Researcher: The site's most distinctive residue is a phenylalanine on one of the target's strands, the lone aromatic among small, aliphatic and polar neighbours. The target is a DUF3168 domain-containing protein from Sphingomonas, possibly just one domain of it, and the binder is an 82-residue minibinder.

Target sequence: MSAGAVLYAATLAHLRRRTRVFAAPPLRAAMPRVTLDDPMLGAADASGVSGRVGTIAVTYTDVGEQPERLRALIVAVETAMETMPADLGAEGWRLAGLRLARSRLVRGKAEHWIGTSTFAVRMFRIN

Starting binder: MSKKELAEKRIKEVIKKIEKRGYEVLQPAPIPAKKPGELAAKFLVKELKKDFDRDNVFVLDYNLTKKKGKLRTFKGKSVDFN

Predicted starting complex, target first:
């Protein structure tokens, strides 16, 4: 498994214990909807150690006059991410840091609402 | 006690030493030593009181037999860790 796949699987499992999270946006899923996006990771290797640094994001969508349901989901997800375990569960990858980098909620067309939580991550493995 | 059991015991002792100096051990790993009969380990460690945006993750290469090691950055600079 790639480092990104390891992070994705661990994050998805962690979030699903707390809320319904989709691996990809469903075409006809009910609102509100929470989707875990694929990580974007770059290499940060050293002698005898593999490292990856980048981001993982969660996207939220809902419809309505006000985004109250999304605000509650954003808080729940961002709070849950604070307790991500260091052991990512596969192939020896360890989470060295995870931090909320950006939280955004915007109104789209009509009554659509779109939120994004972006987390900066660092992860490492002794080879 | 077997070689494996001795290495595990000494790794636990080094983890406590590392933690006492203000690091979290992210991953220990036994490694082959350079000299026959010796025991060695590598530790991935994180400095506890540094900002996420700083280089706060290090590699400790440690000889479990001689109780001597080197703590190094990802750029290769190192200091003694005894």
């Amino acid at each position: 498994m790639s480092a990104g796949a390891v992070l994705y699987a661990a994050t998805l499992a962690h979030l699903r214990r707390r809320t319904r999270v989709f691996a990809a946006p469903p075409l006809r899923a009910a609102m509100p909807r929470v989707t875990l996006d694929d990580p974007m990771l770059g290499a940060a290797d050293a002698s005898g150690v593999s490292g990856r640094v980048g981001t993982i994001a969660v996207t939220y969508t809902d419809v309505g006059e006000q985004p109250e349901r999304l605000r509650a989901l954003i808080v729940a997800v961002e709070t849950a991410m604070e307790t991500m375990p260091a052991d990512l569960g596969a192939e020896g990858w360890r989470l060295a840091g995870l931090r909320l980098a950006r939280s955004r909620l915007v109104r789209g067309k009509a009554e659509h609402w779109i939120g994004t939580s972006t987390f900066a991550v660092r992860m490492f493995r002794i080879n | 006690m077997s070689k494996k059991e001795l290495a595990e015991k000494r790794i636990k002792e080094v983890i406590k030493k590392i933690e006492k100096r203000g690091y979290e051990v992210l991953q220990p790993a036994p490694i082959p030593a350079k000299k026959p009969g010796e025991l060695a380990a590598k530790f991935l460690v994180k400095e506890l009181k540094k900002d996420f945006d700083r280089d706060n993750v290090f590699v400790l290469d440690y000889n479990l037999t001689k109780k001597k090691g080197k703590l190094r950055t990802f750029k290769g600079k190192s200091v003694d860790f005894n």

How do they meet?

Modeller: Every structure and binding change here is a computed prediction, unconfirmed by measurement. That phenylalanine, target F124, is touched by binder L44, V57 and F74. The binder's first strand hydrogen-bonds to target R94 and runs past target I126, while a binder loop lies near target R99 and R122. Each candidate is compared with the parent, the best design so far.

Researcher: What does F52→M, in that binder loop, do to affinity?

Modeller: It lowers predicted affinity sharply. F52 lies across target G97, L98, R99, A120, V121 and R122, and with methionine the binder has no reliable placement. In this parent's loop, a flexible chain apparently cannot stand in for the ring.

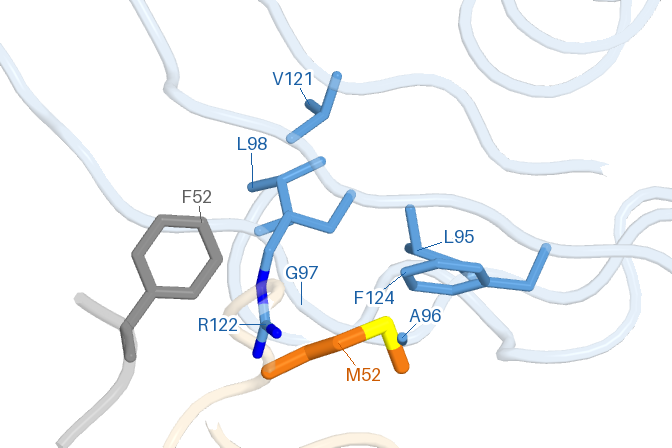
F52→M overlaid on the earlier design's pose near target G97, L98, V121 and R122, with the old side chain gray, the new one orange and target residues blue. Each close-up shows one of several predicted models, with close polar atoms joined by dashes; some don't hold up in repeat predictions, and the text doesn't count them.

Researcher: Should the pair Q27→E and F52→P be avoided?

Modeller: Yes, predicted binding drops. Q27, on the binder's first strand, hydrogen-bonds to the backbone of target G92 and I126. Glutamate cannot donate such bonds, and proline at 52 removes the ring and constrains the loop. The new pose is uncertain, and either edit could be responsible.

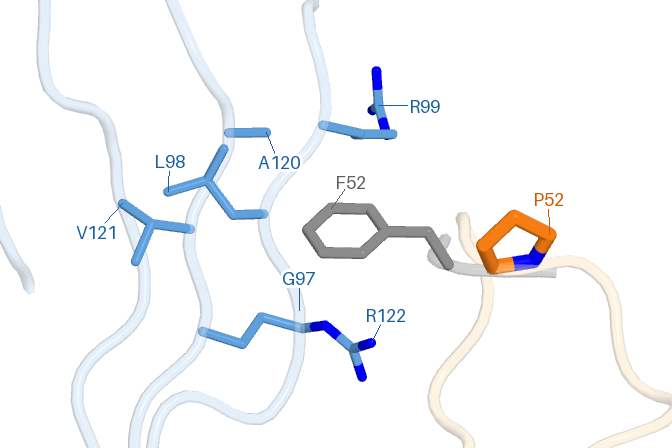
F52→P beside target G97, L98, R99 and A120 to R122.

Researcher: I'd welcome your opinion on whether R72→Y pushes affinity up or down.

Modeller: Far down, by prediction. R72, on the binder's fourth strand, rests against target loop residue S47 and hydrogen-bonds to its backbone. With tyrosine, no dependable pose emerges. A stiff ring may be unable to copy arginine's long, flexible reach.

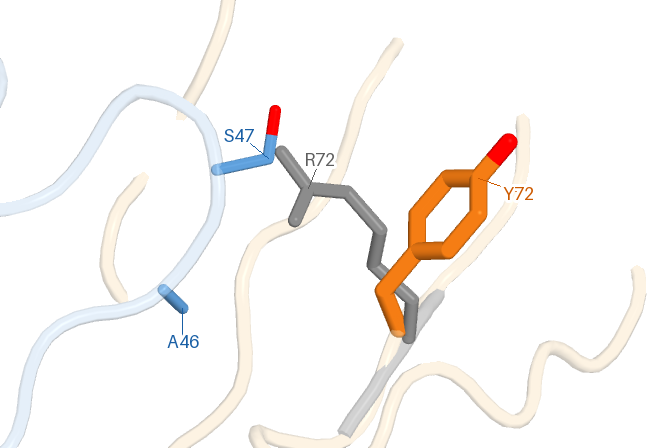
R72→Y overlaid on the earlier pose, next to target A46 and S47.

Researcher: What's the verdict on K42→R?

Modeller: Favourable: predicted binding improves, and this candidate becomes the parent. Position 42, on the binder's second strand, leans on target I126 before and after, so the contacts don't explain the gain. Arginine keeps the positive charge, and its broad, flat tip may cover the isoleucine better.

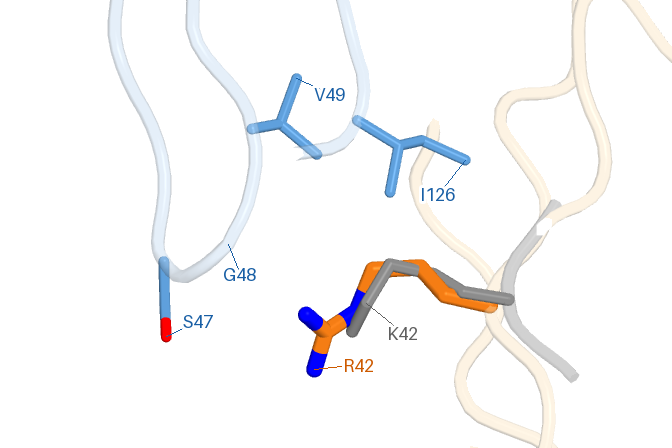
K42→R with target S47, G48, V49 and I126.

Researcher: How's binding affected by F43→M together with R54→L?

Modeller: Very negatively, in the prediction. Binder F43 only grazes target I126, and binder R54, in the loop, only grazes target R122, yet the candidate has no trustworthy pose. Such faint contacts explain little. F43 might support the binder's own fold, but the edits can't be separated.

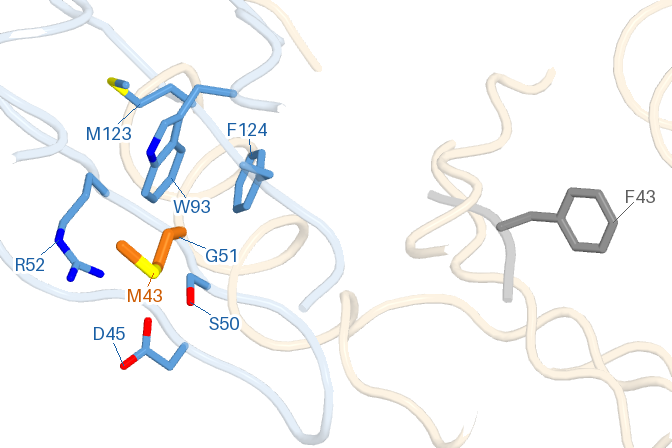
F43→M overlaid on the earlier pose, with target residues including M123 and F124.

Researcher: What do F43→R and L44→I do to affinity?

Modeller: They reduce it heavily, as modelled, and the docking becomes uncertain. L44, on the binder's second strand, sits against target F124 and I126. Isoleucine is equally hydrophobic but branches nearer the backbone, which could spoil that fit. Putting a charge in place of the ring at 43 could just as well be the cause.

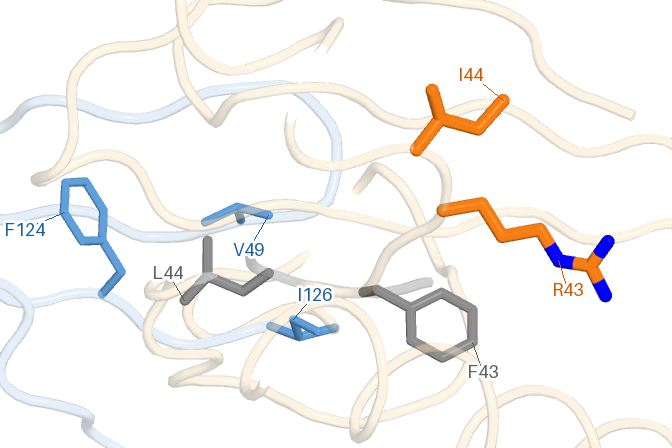
L44→I and F43→R overlaid on the earlier pose, by target V49, F124 and I126.

Researcher: Should we avoid K46→F with R54→Q?

Modeller: Yes, expected binding falls steeply, with no settled pose. K46, also on the binder's second strand, hydrogen-bonds to the backbone of target A96, which a phenylalanine side chain cannot do. R54 has little contact to lose, though its edit may contribute.

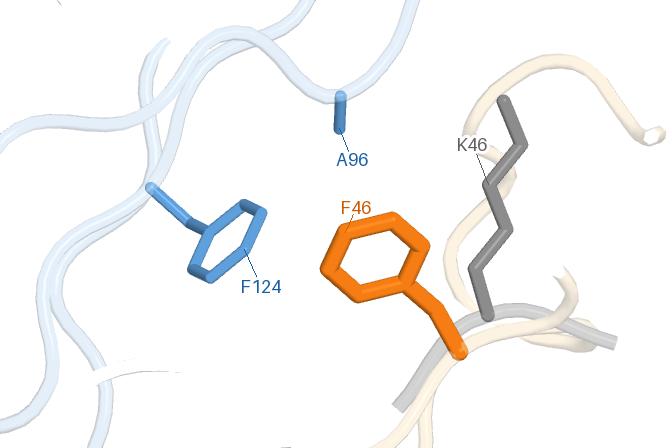
K46→F near target A96 and F124.

Researcher: Would you say K46→W alone pushes affinity up or down?

Modeller: Down, by a large predicted margin, and the binder again can't be placed reliably. This isolates position 46. Tryptophan has a hydrogen-bond donor, but on a bulky, rigid ring, so I infer that reaching the backbone of target A96 takes something slender like lysine.

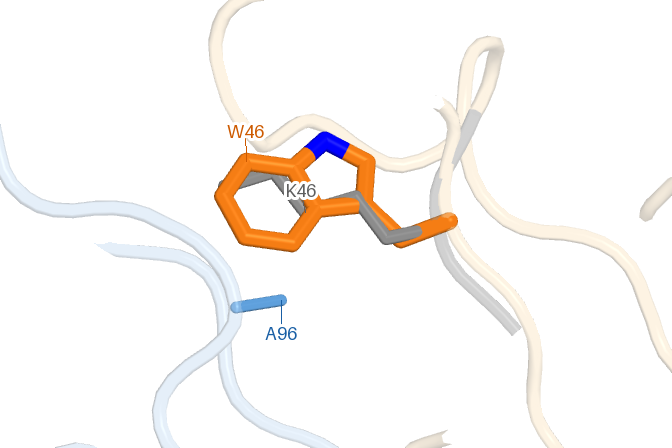
K46→W overlaid on the earlier pose, beside target A96.

Researcher: And the verdict on A29→K?

Modeller: Favourable, with stronger predicted binding, so K29 joins R42 in the parent. Alanine, on the binder's first strand, simply touches target I126. Lysine keeps that contact and adds a hydrogen bond to the backbone of target N127, while binder F52 picks up contact with target L98 again. Lysine's hydrocarbon stem and polar tip seem to suit an isoleucine with accessible backbone next door.

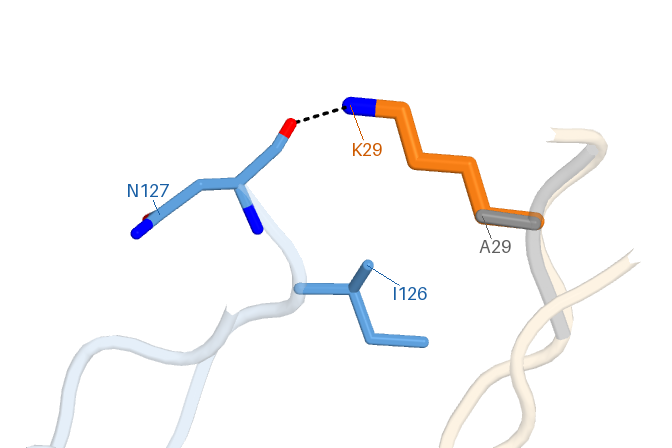
A29→K with target I126 and N127.

Researcher: How is binding affected by L26→F plus F43→P?

Modeller: It's predicted to suffer badly, and the pose is unresolved. Binder L26 makes a backbone hydrogen bond to target R94 and nestles against target A96, where a ring might crowd it. Proline at 43 removes a backbone donor and could distort the binder's second strand. Neither edit can be singled out.

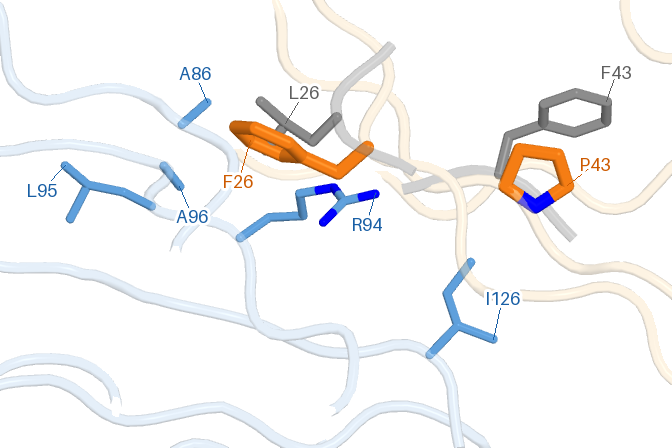
L26→F and F43→P overlaid on the earlier pose, with target R94, L95, A96 and I126.

Researcher: What does R72→M do to affinity?

Modeller: It cuts computed affinity severely. Arginine's contact and hydrogen bond with target S47 vanish, methionine finds no lasting partner, and binder F52 loses target L98. Methionine is long and flexible too, so arginine's charged, hydrogen-donating tip is probably what matters.

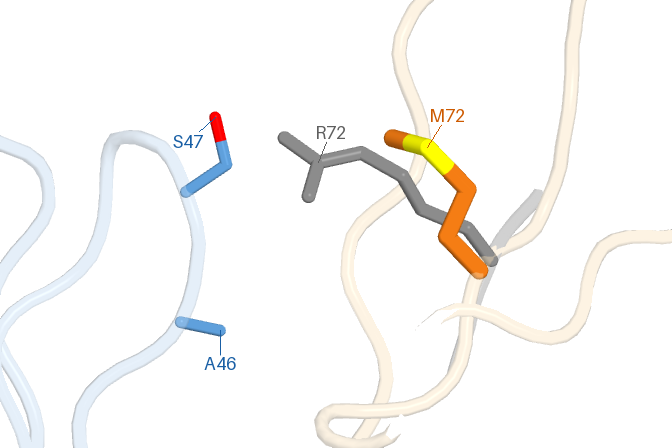
R72→M next to target A46 and S47.

Researcher: Should R72→Y be avoided now that the parent carries R42 and K29?

Modeller: Yes, modelled binding is again much weaker. Where arginine bonds to the backbone of target S47, tyrosine holds no stable contact with the target. Its hydroxyl can donate a hydrogen bond in principle, but apparently not from here.

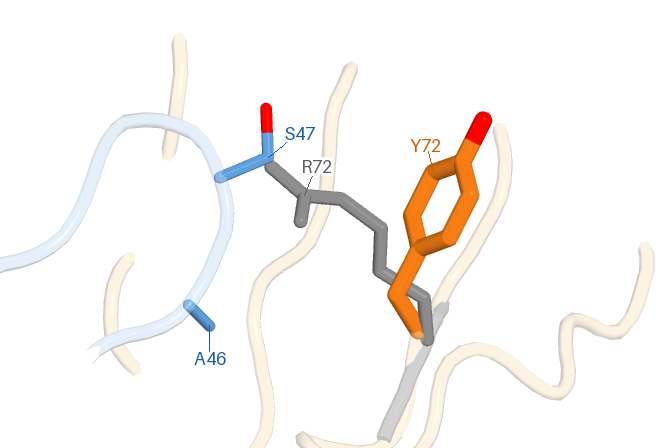
R72→Y next to target A46 and S47.

Researcher: In your opinion, do K29→L and K46→L move affinity up or down?

Modeller: Well down, the prediction says, with no credible pose. Leucine's side chain can make neither K29's bond to target N127 nor K46's to target A96. In this parent K46 also sits near the like charge of target R122, but any relief from removing that repulsion fails to rescue the pair.

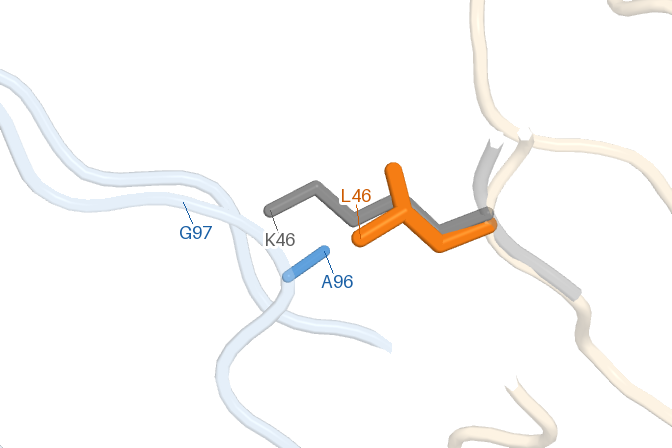
K46→L overlaid on the earlier pose, near target A96 and G97.

Researcher: What's the verdict on F52→Y?

Modeller: Neutral. Predicted binding is about unchanged, and the parent stays. Phenylalanine covers target G97 to R99 and A120 to R122, whereas tyrosine, with just an added hydroxyl, keeps no persistent contact. The contacts don't explain why that costs so little.

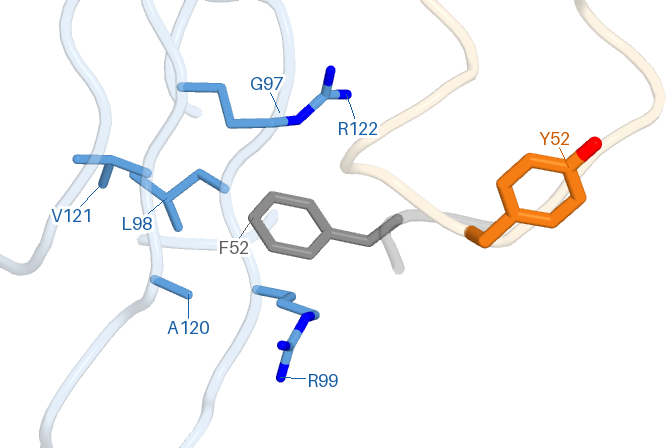
F52→Y with target G97 to R99 and A120 to R122.

Researcher: How does binding respond to V57→I with R72→E?

Modeller: Very poorly, as computed, and the placement is doubtful. V57, on the binder's third strand, touches target F124, and isoleucine adds a little bulk there. Glutamate reverses the charge at 72 and cannot donate to the backbone of target S47. The other edits at 72 make it the likelier culprit, but V57→I isn't cleared.

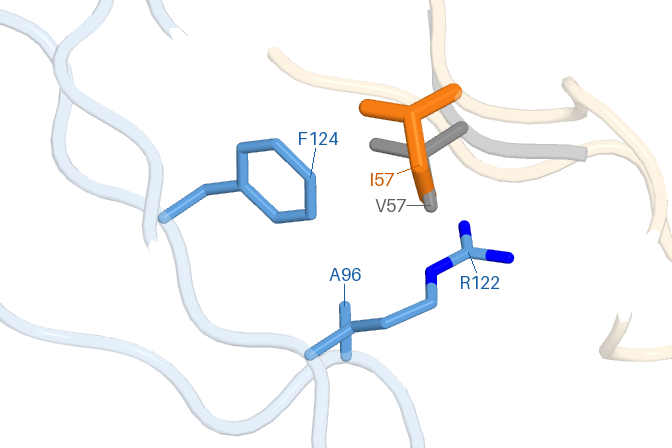
V57→I near target A96, R122 and F124.

Researcher: What does F52→M do to affinity when paired with R54→D?

Modeller: The pair raises predicted affinity, and both edits pass into the parent. M52 keeps phenylalanine's contacts apart from target R99 and adds a backbone hydrogen bond to target R122. D54 has no lasting target contact, but binder D55 gains a salt bridge with R122 as binder N56 loses its hydrogen bond there.

Swapping a positive charge for a negative one plausibly helps the loop settle beside the target's arginines. F52→M alone fares badly in the starting binder, so context matters. That context also includes R42 and K29 now, so D54 can't take sole credit.

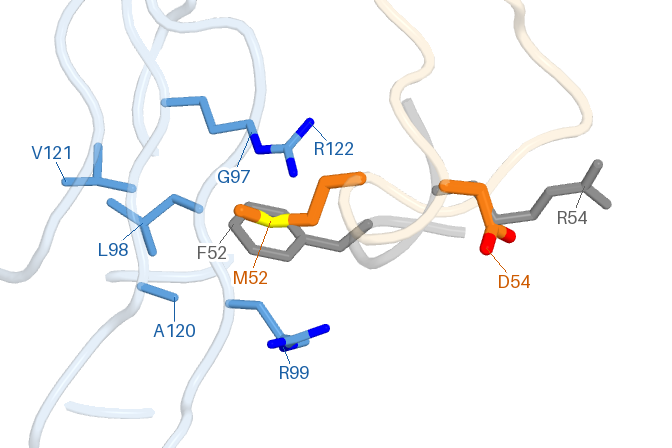
F52→M and R54→D with target G97 to R99 and A120 to R122.

Researcher: Should V57→W be avoided?

Modeller: Yes, predicted binding drops a long way. Tryptophan keeps valine's contact with target F124 and also reaches target A96. However, binder K46 loses its hydrogen bond to A96, and binder F74 loses contact with target D45. The large ring seems to gain its extra contact by displacing others.

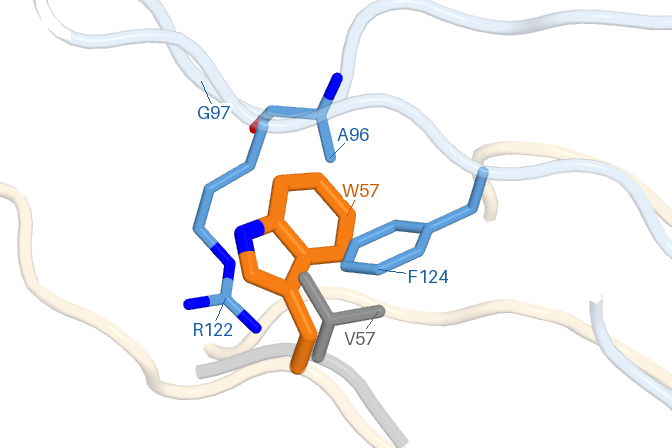
V57→W among target A96, G97, R122 and F124.

Researcher: I'd like your view on whether K29→M with M52→N sends affinity up or down.

Modeller: Steeply down, according to the prediction. M29 still touches target I126 but lacks the bond to N127, and the small, polar N52 keeps none of methionine's contacts. The loop changes partners: binder D53 and N56 now bond to target R122, while binder D55 loses its salt bridge. Those new bonds apparently don't compensate, though the loss can't be divided between the edits.

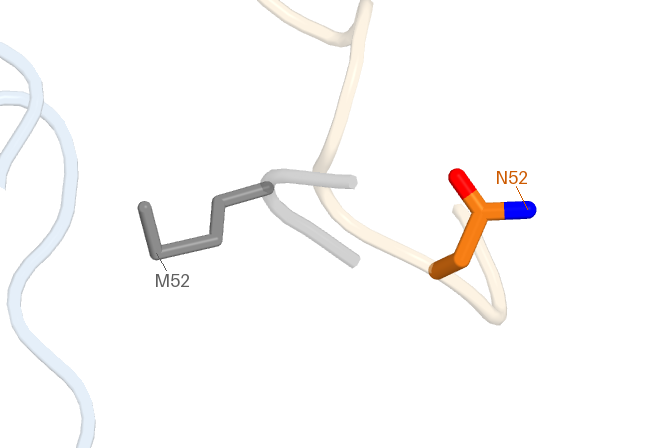
M52→N, with the old binder overlaid on the new pose and no target residue near enough to draw.

Researcher: What's the verdict on L26→S and Q27→H?

Modeller: Strongly unfavourable for predicted binding, with no convincing pose. Binder L26 and Q27 together lie against target R94, A96 and I126. Serine gives up most of leucine's hydrophobic surface, and histidine may not reproduce glutamine's bonds to the backbone of target G92 and I126. Either could undo the fit.

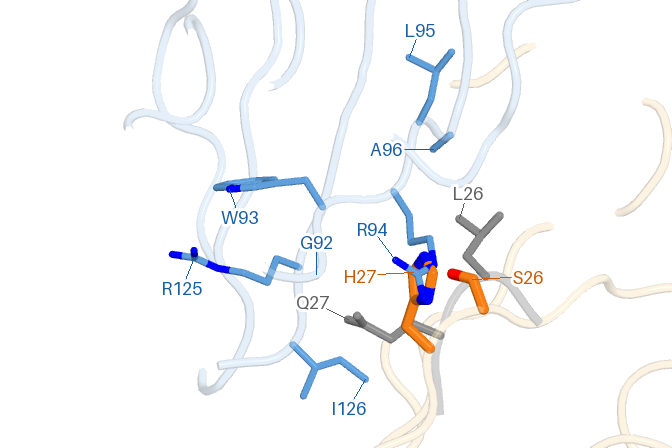
Q27→H and L26→S overlaid on the earlier pose, with target G92, R94, A96 and I126.

Researcher: Which design comes out best overall?

Modeller: The one carrying K42→R, A29→K, F52→M and R54→D. It is predicted to bind far better than the starting binder, and its modelled interface is confident.

Final binder: MSKKELAEKRIKEVIKKIEKRGYEVLQPKPIPAKKPGELAARFLVKELKKDMDDDNVFVLDYNLTKKKGKLRTFKGKSVDFN

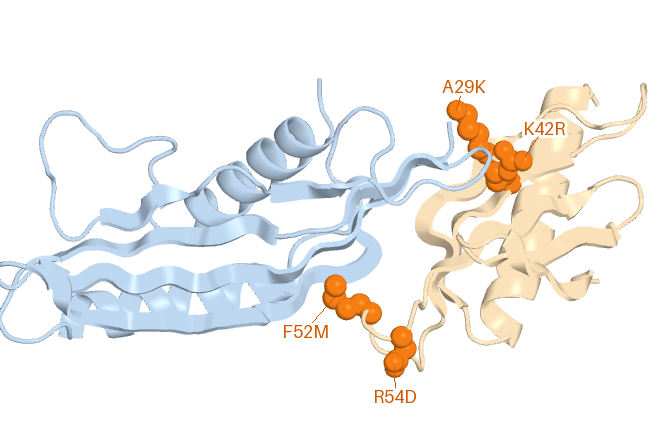
The whole final complex, with the target pale blue, the binder pale orange and side chains that differ from the start as orange spheres.

Researcher: So what does this target want from a binder?

Modeller: The predictions favour hydrophobic contact around target F124, I126 and V49, supplied by binder L44, V57, V59 and F74, with R42 also against I126. Binder L26 adds a backbone bond to target R94. Around these, they favour long side chains that donate hydrogen bonds to the target's backbone: binder Q27 to G92 and I126, K29 to N127, K46 to A96, and R72 to S47.

Near target R99 and R122, they favour an acidic binder loop, with D53 and D55 making salt bridges. Position 52 does well with phenylalanine, with tyrosine about level, and best with methionine alongside D54, R42 and K29.

They argue against rings at binder 46, tryptophan at 57 and every replacement tried for R72. Edits to binder L26, Q27, F43 and L44 appear only in losing pairs, so the case against each is weaker. Above all, the predictions warn against trading a hydrogen bond to the target's backbone for hydrophobic bulk.